The target is a DUF2383 domain-containing protein from Planctomycetota.

Target sequence: MAAKQAVQEHEAHVGETKAIANHDHDLVHELSKRIDGVWRYDQYLANAKGHDEVRDLWQELKRQDQANVDRLKDLIRKEIQAGCF

Starting nanobody, numbered sequentially rather than by an antibody scheme: EVQLQESGGGLVQAGGSLRLSCAASGSTLSDYLIGWYRQAPGKQREVVAVILRGVPLYYVDSVKGRFTISRDNAKNTVYLQMNSLKPEDTAVYYCNVRDIYNWDGNEWGKGTLVTVSS

The two are predicted to dock like this:
């Protein structure tokens, strides 16, 4: 009884509105995290002046997150164009 | 709870410029998805521009290259700079904020009218 109702409510919630679709929330949330990270690495680089191996790590993580931001932006733009936002 | 107040609308000649402001109170905008929307008479509301954490994400094709969305964290305010205005830009402009951590949190401003005469 309880498990059947829980599954039904979950599917109705997830499947009933595109404006609140979980995958759109996940995309926006993840983009927000990556944008913040890119900004933080600039501060970390400034703090690590003269520490080459540490700076190399921050530059690599920044590069990775810049690429992640680009891909996330592309997917989110498609969702906006489709009327999901 | 966040509260929004738009300003900067008015009557302007085609080719002119306006800057709309959306001032927020009650919460900081740092963790919000922020958009400008517009509604022309007899039409459905459409998304114009969207920004997240200071990064513009989207412009509707009809305004690309003419409109710029931006944010001033110190003033807790989002802007829409509208250049090269056209009569088809005439609409009531609304700002909207959506909490990225509480996705159901969705707040609208009251709107500001932009009229572009030919």
């Amino acid at each position: 009884m309880a498990a059947k109702q829980a599954v039904q409510e979950h599917e109705a919630h997830v499947g009933e509105t595109k404006a609140i679709a979980n995958h759109d929330h996940d995309l926006v949330h993840e983009l927000s995290k990556r944008i913040d990270g890119v900004w933080r690495y600039d501060q970390y680089l400034a703090n690590a002046k003269g520490h080459d191996e540490v700076r190399d790590l921050w530059q690599e993580l920044k590069r990775q997150d810049q690429a992640n931001v680009d891909r996330l932006k592309d997917l989110i733009r498609k969702e906006i164009q489709a009327g999901c936002f | 709870e966040v509260q929004l107040q738009e300003s900067g609308g008015g009557l302007v000649q085609a080719g002119g410029s306006l800057r709309l402001s959306c001032a927020a109170s009650g919460s900081t905008l740092s963790d919000y998805l922020i958009g400008w929307y517009r509604q022309a008479p007899g039409k459905q509301r459409e998304v114009v521009a969207v920004i997240l954490r200071g990064v513009p994400l989207y412009y509707v094709d009809s305004v690309k290259g003419r409109f710029t969305i931006s944010r001033d964290n110190a003033k807790n305010t989002v802007y829409l700079q509208m250049n090269s205005l056209k009569p088809e830009d005439t609409a009531v402009y609304y700002c909207n904020v959506r909490d990225i951590y509480n996705w159901d949190g969705n707040e609208w401003g009251k709107g500001t009218l932009v009229t572009v005469s030919s």

No experiments stand behind these structures or binding outcomes; all are predictions.

## Step 1

Binder Trp103 rests against target His25, Val28 and Phe85, while binder Asp104 has no steady contact. What is W103S/D104I likely to do to binding?

Result: Likely diminish it. The variant cannot be placed reliably on the target, so contacts offer no explanation. The starting design remains the parent, the best design so far.

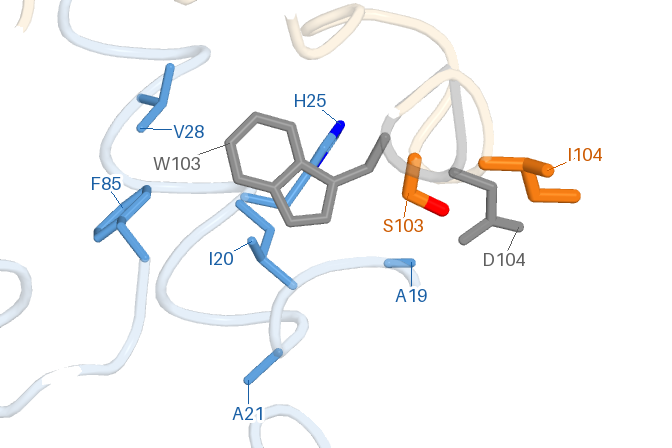
W103S/D104I, with old side chains gray, new ones orange and target residues, including His25, Val28 and Phe85, blue. Only one of the repeated predictions is pictured each time, with dashes for its possible hydrogen bonds; some don't hold up in repeat predictions, and the text doesn't count them.

## Step 2

R53K/W103N replaces the same tryptophan along with binder Arg53, which touches target Ser32 and forms a salt bridge with Asp36. Which binds more tightly, variant or parent?

Result: The variant is predicted to, and becomes the parent. Lys53 keeps the salt bridge and hydrogen-bonds to target Ser32. Asn103 hydrogen-bonds to target Asn22 and the Ile20 backbone. Binder Arg98 now reaches that loop too, and binder Tyr37 meets target Phe85. A small amide plausibly suits the loop's polar groups, though either mutation could drive the gain.

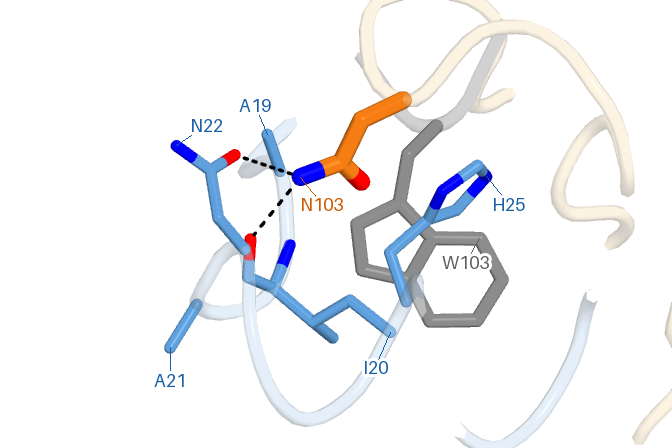
W103N near target Ile20, Asn22 and His25, with the old binder laid onto the new pose.

## Step 3

Binder Val55 touches target Ile35. Binder Ile100 touches target His29 and Ser32, and its backbone hydrogen-bonds to His25. If V55I/I100V were made, would binding suffer?

Result: No, predicted binding improves, and both mutations carry forward. Ile55 stays on target Ile35, while Val100 keeps the backbone bond and trades target His29 for Val28. Binder Lys53 adds contacts with target Ile35 and Trp39. Together, these small size changes may improve the fit against the helix.

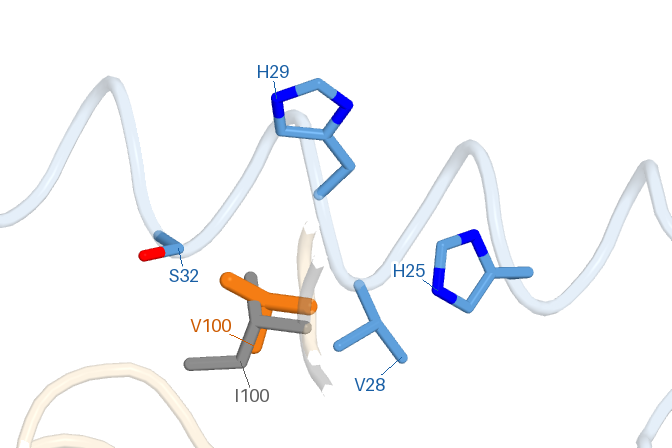
I100V beside target His25, Val28, His29 and Ser32.

## Step 4

Binder Asn103 hydrogen-bonds to target Ile20, Asn22 and His25, and binder Asn106 to the target's Lys18 backbone. Does N103W/N106E reduce affinity?

Result: Yes, predicted affinity falls, so the parent stays. The binder shifts, with Trp103 lying against target His25 and Val28 and Glu106 finding no steady partner. Losing the hydrogen bonds to the loop is a likely cause.

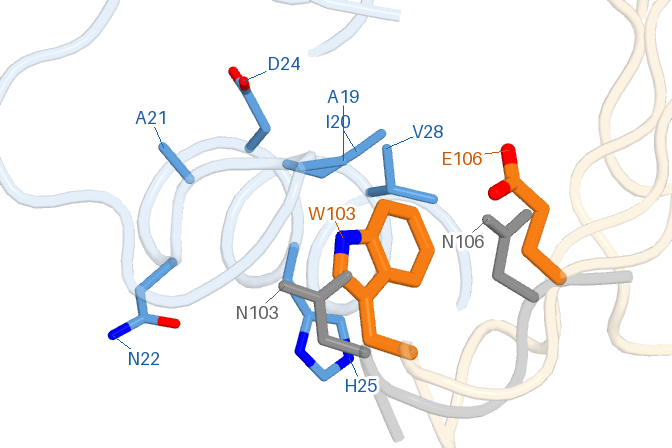
N103W/N106E near target Ile20, Asn22, His25 and Val28.

## Step 5

Binder Arg98 touches target Ile20, and binder Asn106 bonds to the target's Lys18 backbone. Is R98W/N106Q a good or bad idea for binding?

Result: A bad idea; predicted binding drops. Trp98 spreads over target Ile20, Asp24, Val28 and Phe85, but Gln106 only grazes target Lys18. The broader contact may not repay the lost hydrogen bond and positive charge.

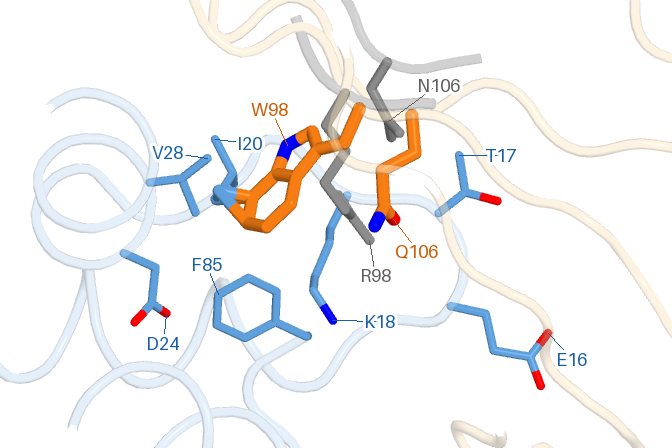
R98W/N106Q among target Lys18, Ile20, Asp24, Val28 and Phe85.

## Step 6

Binder Arg98 still touches target Ile20, and binder Asp104 lacks a steady partner. Good or bad for binding: R98K/D104R?

Result: Good, by prediction, and this becomes the parent. Lys98 lies against target Ala19 and Ile20, and Arg104 reaches target Glu16. Binder Asn103 gains a backbone-to-backbone hydrogen bond with target Ala19. Swapping negative for positive charge near a glutamate may help, although neither mutation is tested alone.

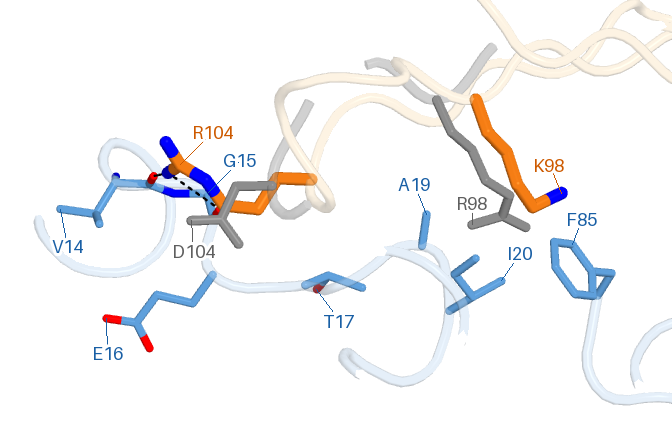
R98K/D104R beside target Glu16, Ala19 and Ile20.

## Step 7

Binder Leu52 sits against target Leu31, Ser32 and Ile35, and binder Asn106 against target Ala19. What is L52I/N106E likely to do to binding?

Result: Likely diminish it greatly. Glu106 still touches target Ala19, but Ile52 only brushes the helix, and binder Asn103 loses its bond to target Asn22. Isoleucine branches nearer the backbone than leucine, which may spoil the fit.

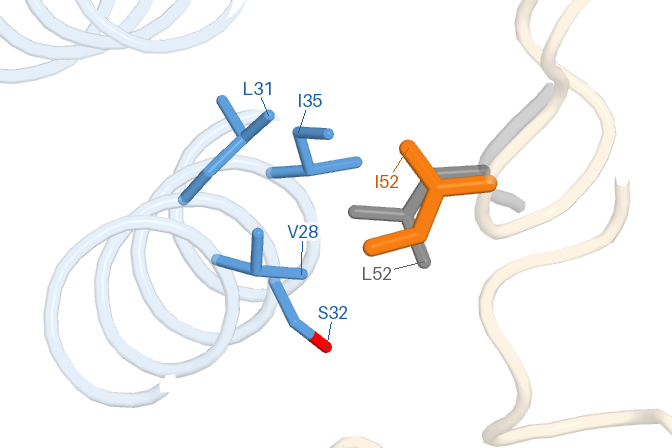
L52I facing target Val28, Leu31, Ser32 and Ile35.

## Step 8

Binder Tyr101 touches target His29, and binder Asn106 touches target Ala19. Which binds more tightly, Y101D/N106E or the parent?

Result: Neither; their predicted binding is about equal, and the parent stays. Asp101 hydrogen-bonds to target His29 and forms a salt bridge with Lys33, while Glu106 stays on target Ala19. The new bonds may merely repay the cost of shedding water. Glu106 seems tolerable here, which casts suspicion on L52I in the previous step.

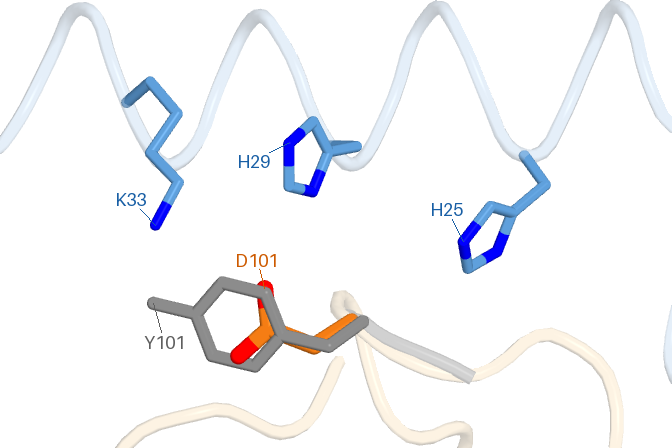
Y101D with target His25, His29 and Lys33.

## Step 9

Binder Ser30 has no steady target contact, while binder Tyr101 leans on target His29. If S30N/Y101D were made, would binding suffer?

Result: No, it is expected to hold steady, and the parent is kept. Asn30 finds no partner either, and Asp101 again hydrogen-bonds to target His29. That histidine apparently accepts either an aromatic or a polar neighbour.

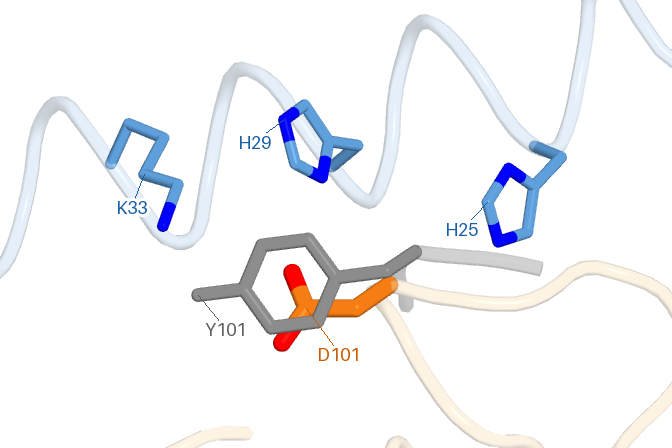
Y101D near target His25, His29 and Lys33.

## Step 10

Binder Leu52 contacts target Leu31, Ser32 and Ile35, while binder Lys53 bonds to target Ser32 and Asp36. Does L52Y/K53Q reduce affinity?

Result: Yes, predicted affinity falls sharply. No dependable bound arrangement emerges. Tyrosine may be too bulky here, and neutral glutamine cannot form the salt bridge.

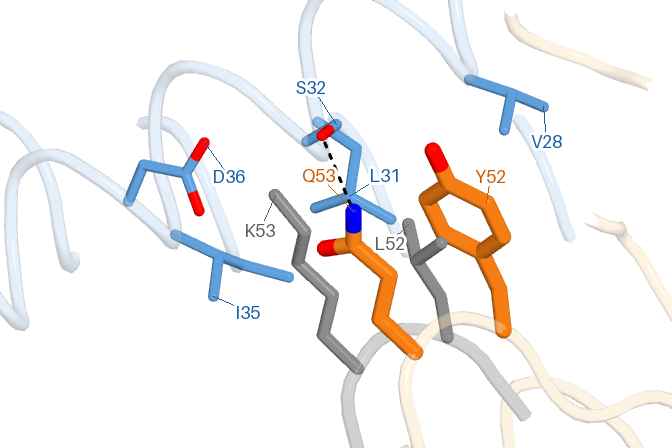
L52Y/K53Q beside target Leu31, Ser32, Ile35 and Asp36.

## Step 11

Binder Ile55 touches target Ile35, and binder Tyr58 covers target Arg77, Ile80 and Gln81. Is I55E/Y58N a good or bad idea?

Result: A bad idea; predicted binding drops steeply. Glu55 gains a salt bridge with target Lys73 but leaves Ile35, and Asn58 no longer reaches target Gln81. The charge pair probably cannot replace the lost nonpolar packing.

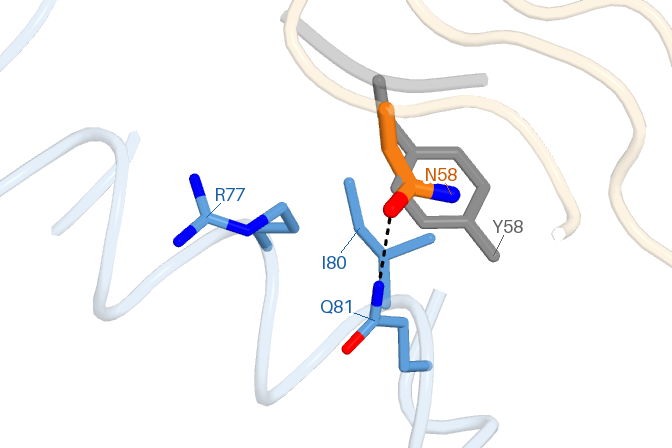
Y58N against target Arg77, Ile80 and Gln81.

## Step 12

Binder Leu33 meets target Val28 and Phe85, and binder Tyr58 lies along target Arg77, Ile80 and Gln81. Good or bad for binding: L33F/Y58R?

Result: Very bad, as computed, and the complex is too uncertain to show contacts. Phenylalanine may crowd its site, and the new arginine may repel target Arg77.

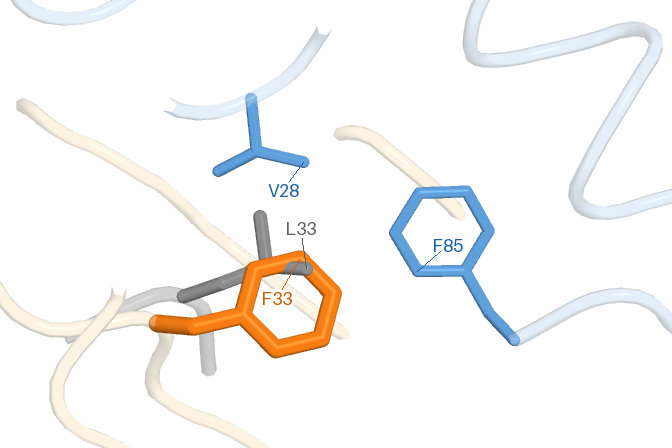
L33F beside target Val28 and Phe85.

## Step 13

Binder Asn103 hydrogen-bonds to target Ala19, Ile20 and Asn22, while binder Gly105 skims target Ala19. What is N103H/G105E likely to do to binding?

Result: Likely diminish it severely. Neither new residue holds a steady contact, and binder Lys98 and Asn106 lose target Ala19. Gripping this loop may depend on asparagine's geometry, glycine's flexibility or both.

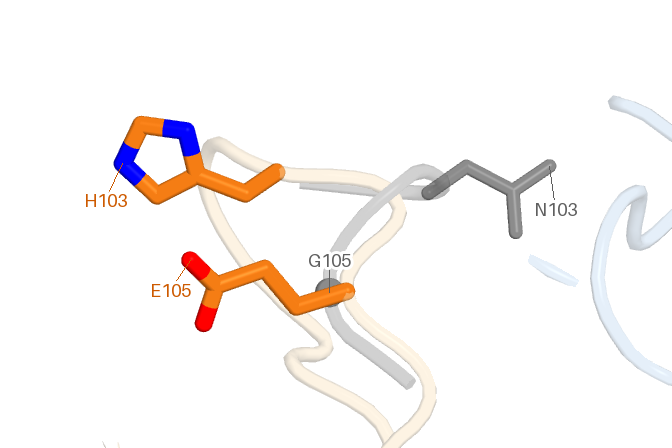
N103H/G105E, with the old binder laid onto the new pose and no target residue close enough to draw.

## Step 14

Binder Leu57 touches target Leu31 and Lys73. The backbones of binder Leu57 and Asp99 hydrogen-bond to target Arg77 and His25, respectively. Which binds more tightly, L57V/D99K or the parent?

Result: The parent, by a wide predicted margin. The variant's placement is unresolved. Valine may be too short, or the charge reversal may disturb the binder's CDR3 loop.

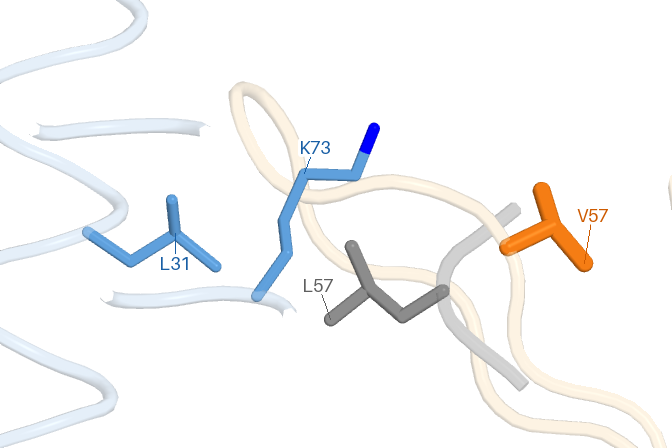
L57V near target Leu31 and Lys73, with the variant laid onto the parent's pose.

## Step 15

Binder Leu33 touches target Val28 and Phe85, and binder Val100 rests on target His29 and Ser32. If L33Y/V100W were made, would binding suffer?

Result: Yes, predicted binding suffers badly. Tyr33 keeps only target Phe85, while Trp100 reaches target Ile20, Asp24, His25, Val28 and Phe85. The binder shifts, and its Tyr37 loses target Phe85. The larger rings may push the surfaces out of register.

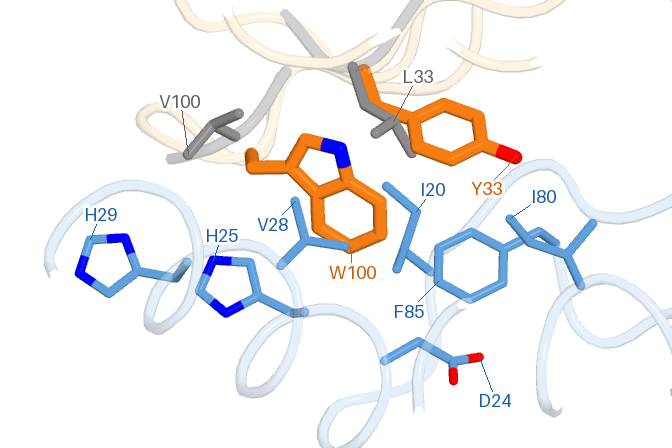
L33Y/V100W among target Ile20, His25, Val28 and Phe85.

## Step 16

Binder Val100 contacts target His25, His29 and Ser32, and binder Arg104 touches target Glu16. Does V100R/R104Y reduce affinity?

Result: Yes, computed affinity falls greatly, with no trustworthy complex to inspect. Arginine may fit poorly in valine's space, and tyrosine removes a positive charge near target Glu16.

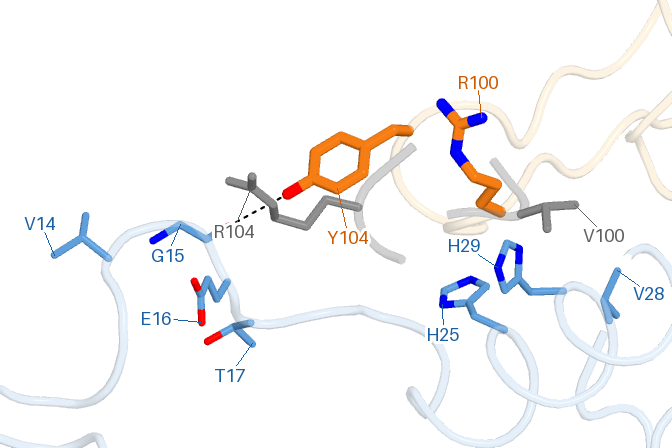
V100R/R104Y near target Glu16, His25, Val28 and His29.

## Step 17

Binder Leu57 lies against target Leu31 and Lys73, and binder Asn106 against target Ala19. Is L57W/N106L a good or bad idea?

Result: A bad idea; predicted binding drops heavily. How the variant would sit is unclear. Tryptophan may overfill the space beside the helices, though Leu106 could also contribute.

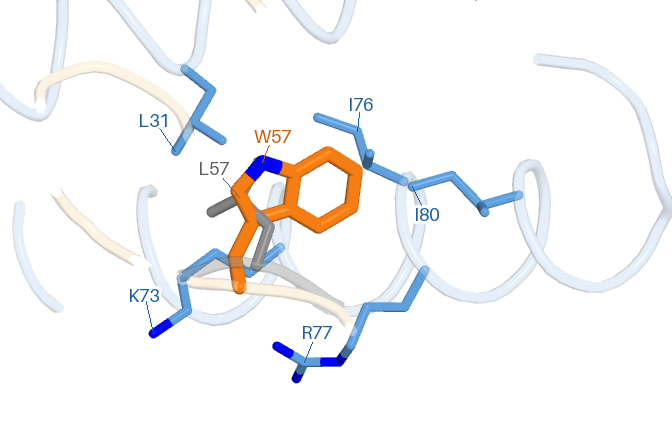
L57W near target Leu31, Lys73 and Arg77, with the variant laid onto the parent's pose.

## Step 18

Binder Lys53 bonds to target Ser32 and Asp36, and binder Arg104 touches target Glu16. Good or bad for binding: K53R/R104D?

Result: Very bad, by prediction. Arg53 keeps the salt bridge but lacks the hydrogen bond to target Ser32. Asp104 only grazes target Lys18 and Ala19, and binder Lys98, Asn103 and Asn106 lose contacts with that alanine. Repulsion from target Glu16 may loosen the loop.

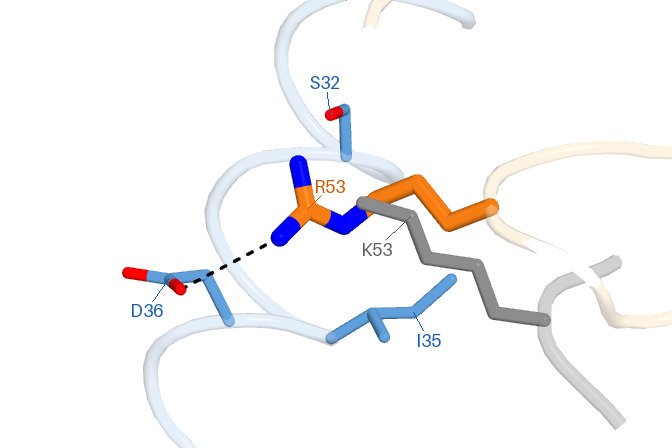
K53R beside target Ser32, Ile35 and Asp36.

## What the predictions favor

The best design comes from step 6 and carries R53K/V55I/R98K/I100V/W103N/D104R. It is predicted to bind far better than the start, with moderate confidence in its modelled interface.

Final sequence: EVQLQESGGGLVQAGGSLRLSCAASGSTLSDYLIGWYRQAPGKQREVVAVILKGIPLYYVDSVKGRFTISRDNAKNTVYLQMNSLKPEDTAVYYCNVKDVYNNRGNEWGKGTLVTVSS

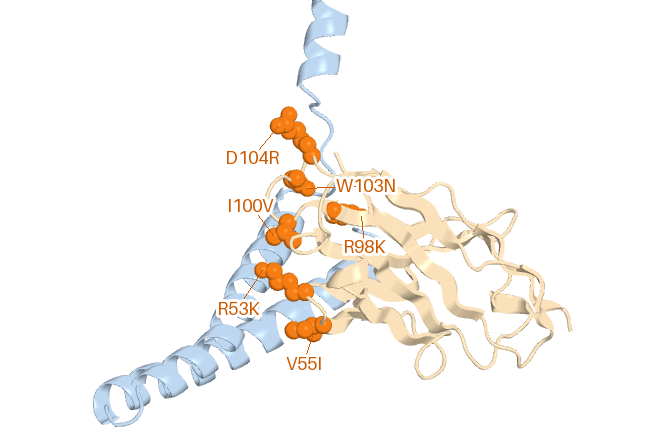
The final complex, with the target pale blue, the binder pale orange and side chains that differ from the start as orange spheres.

Because mutations come in pairs, preferences at single positions are inferences. On the target's helices and Phe85, the predictions favor medium-sized aliphatic side chains at binder Leu33, Leu52, Ile55, Leu57 and Val100, plus aromatic Tyr58. Framework residues Tyr37, Val47 and Val50 add packing, and binder Lys53 supplies a positive partner for target Asp36 and a hydrogen bond to Ser32.

Along the target loop from Glu16 to Asn22, they favor a small hydrogen-bonding amide at binder Asn103, supported by positive Lys98 and Arg104 and flexible Gly105. Binder positions 30 and 101 appear more tolerant.

The predictions argue against aromatic rings at the aliphatic positions, branching near the backbone at binder 52 or 57, and acidic residues at binder 55, 104 or 105. Extra contacts alone do not ensure better predicted binding, especially when they cost hydrogen bonds to the target loop.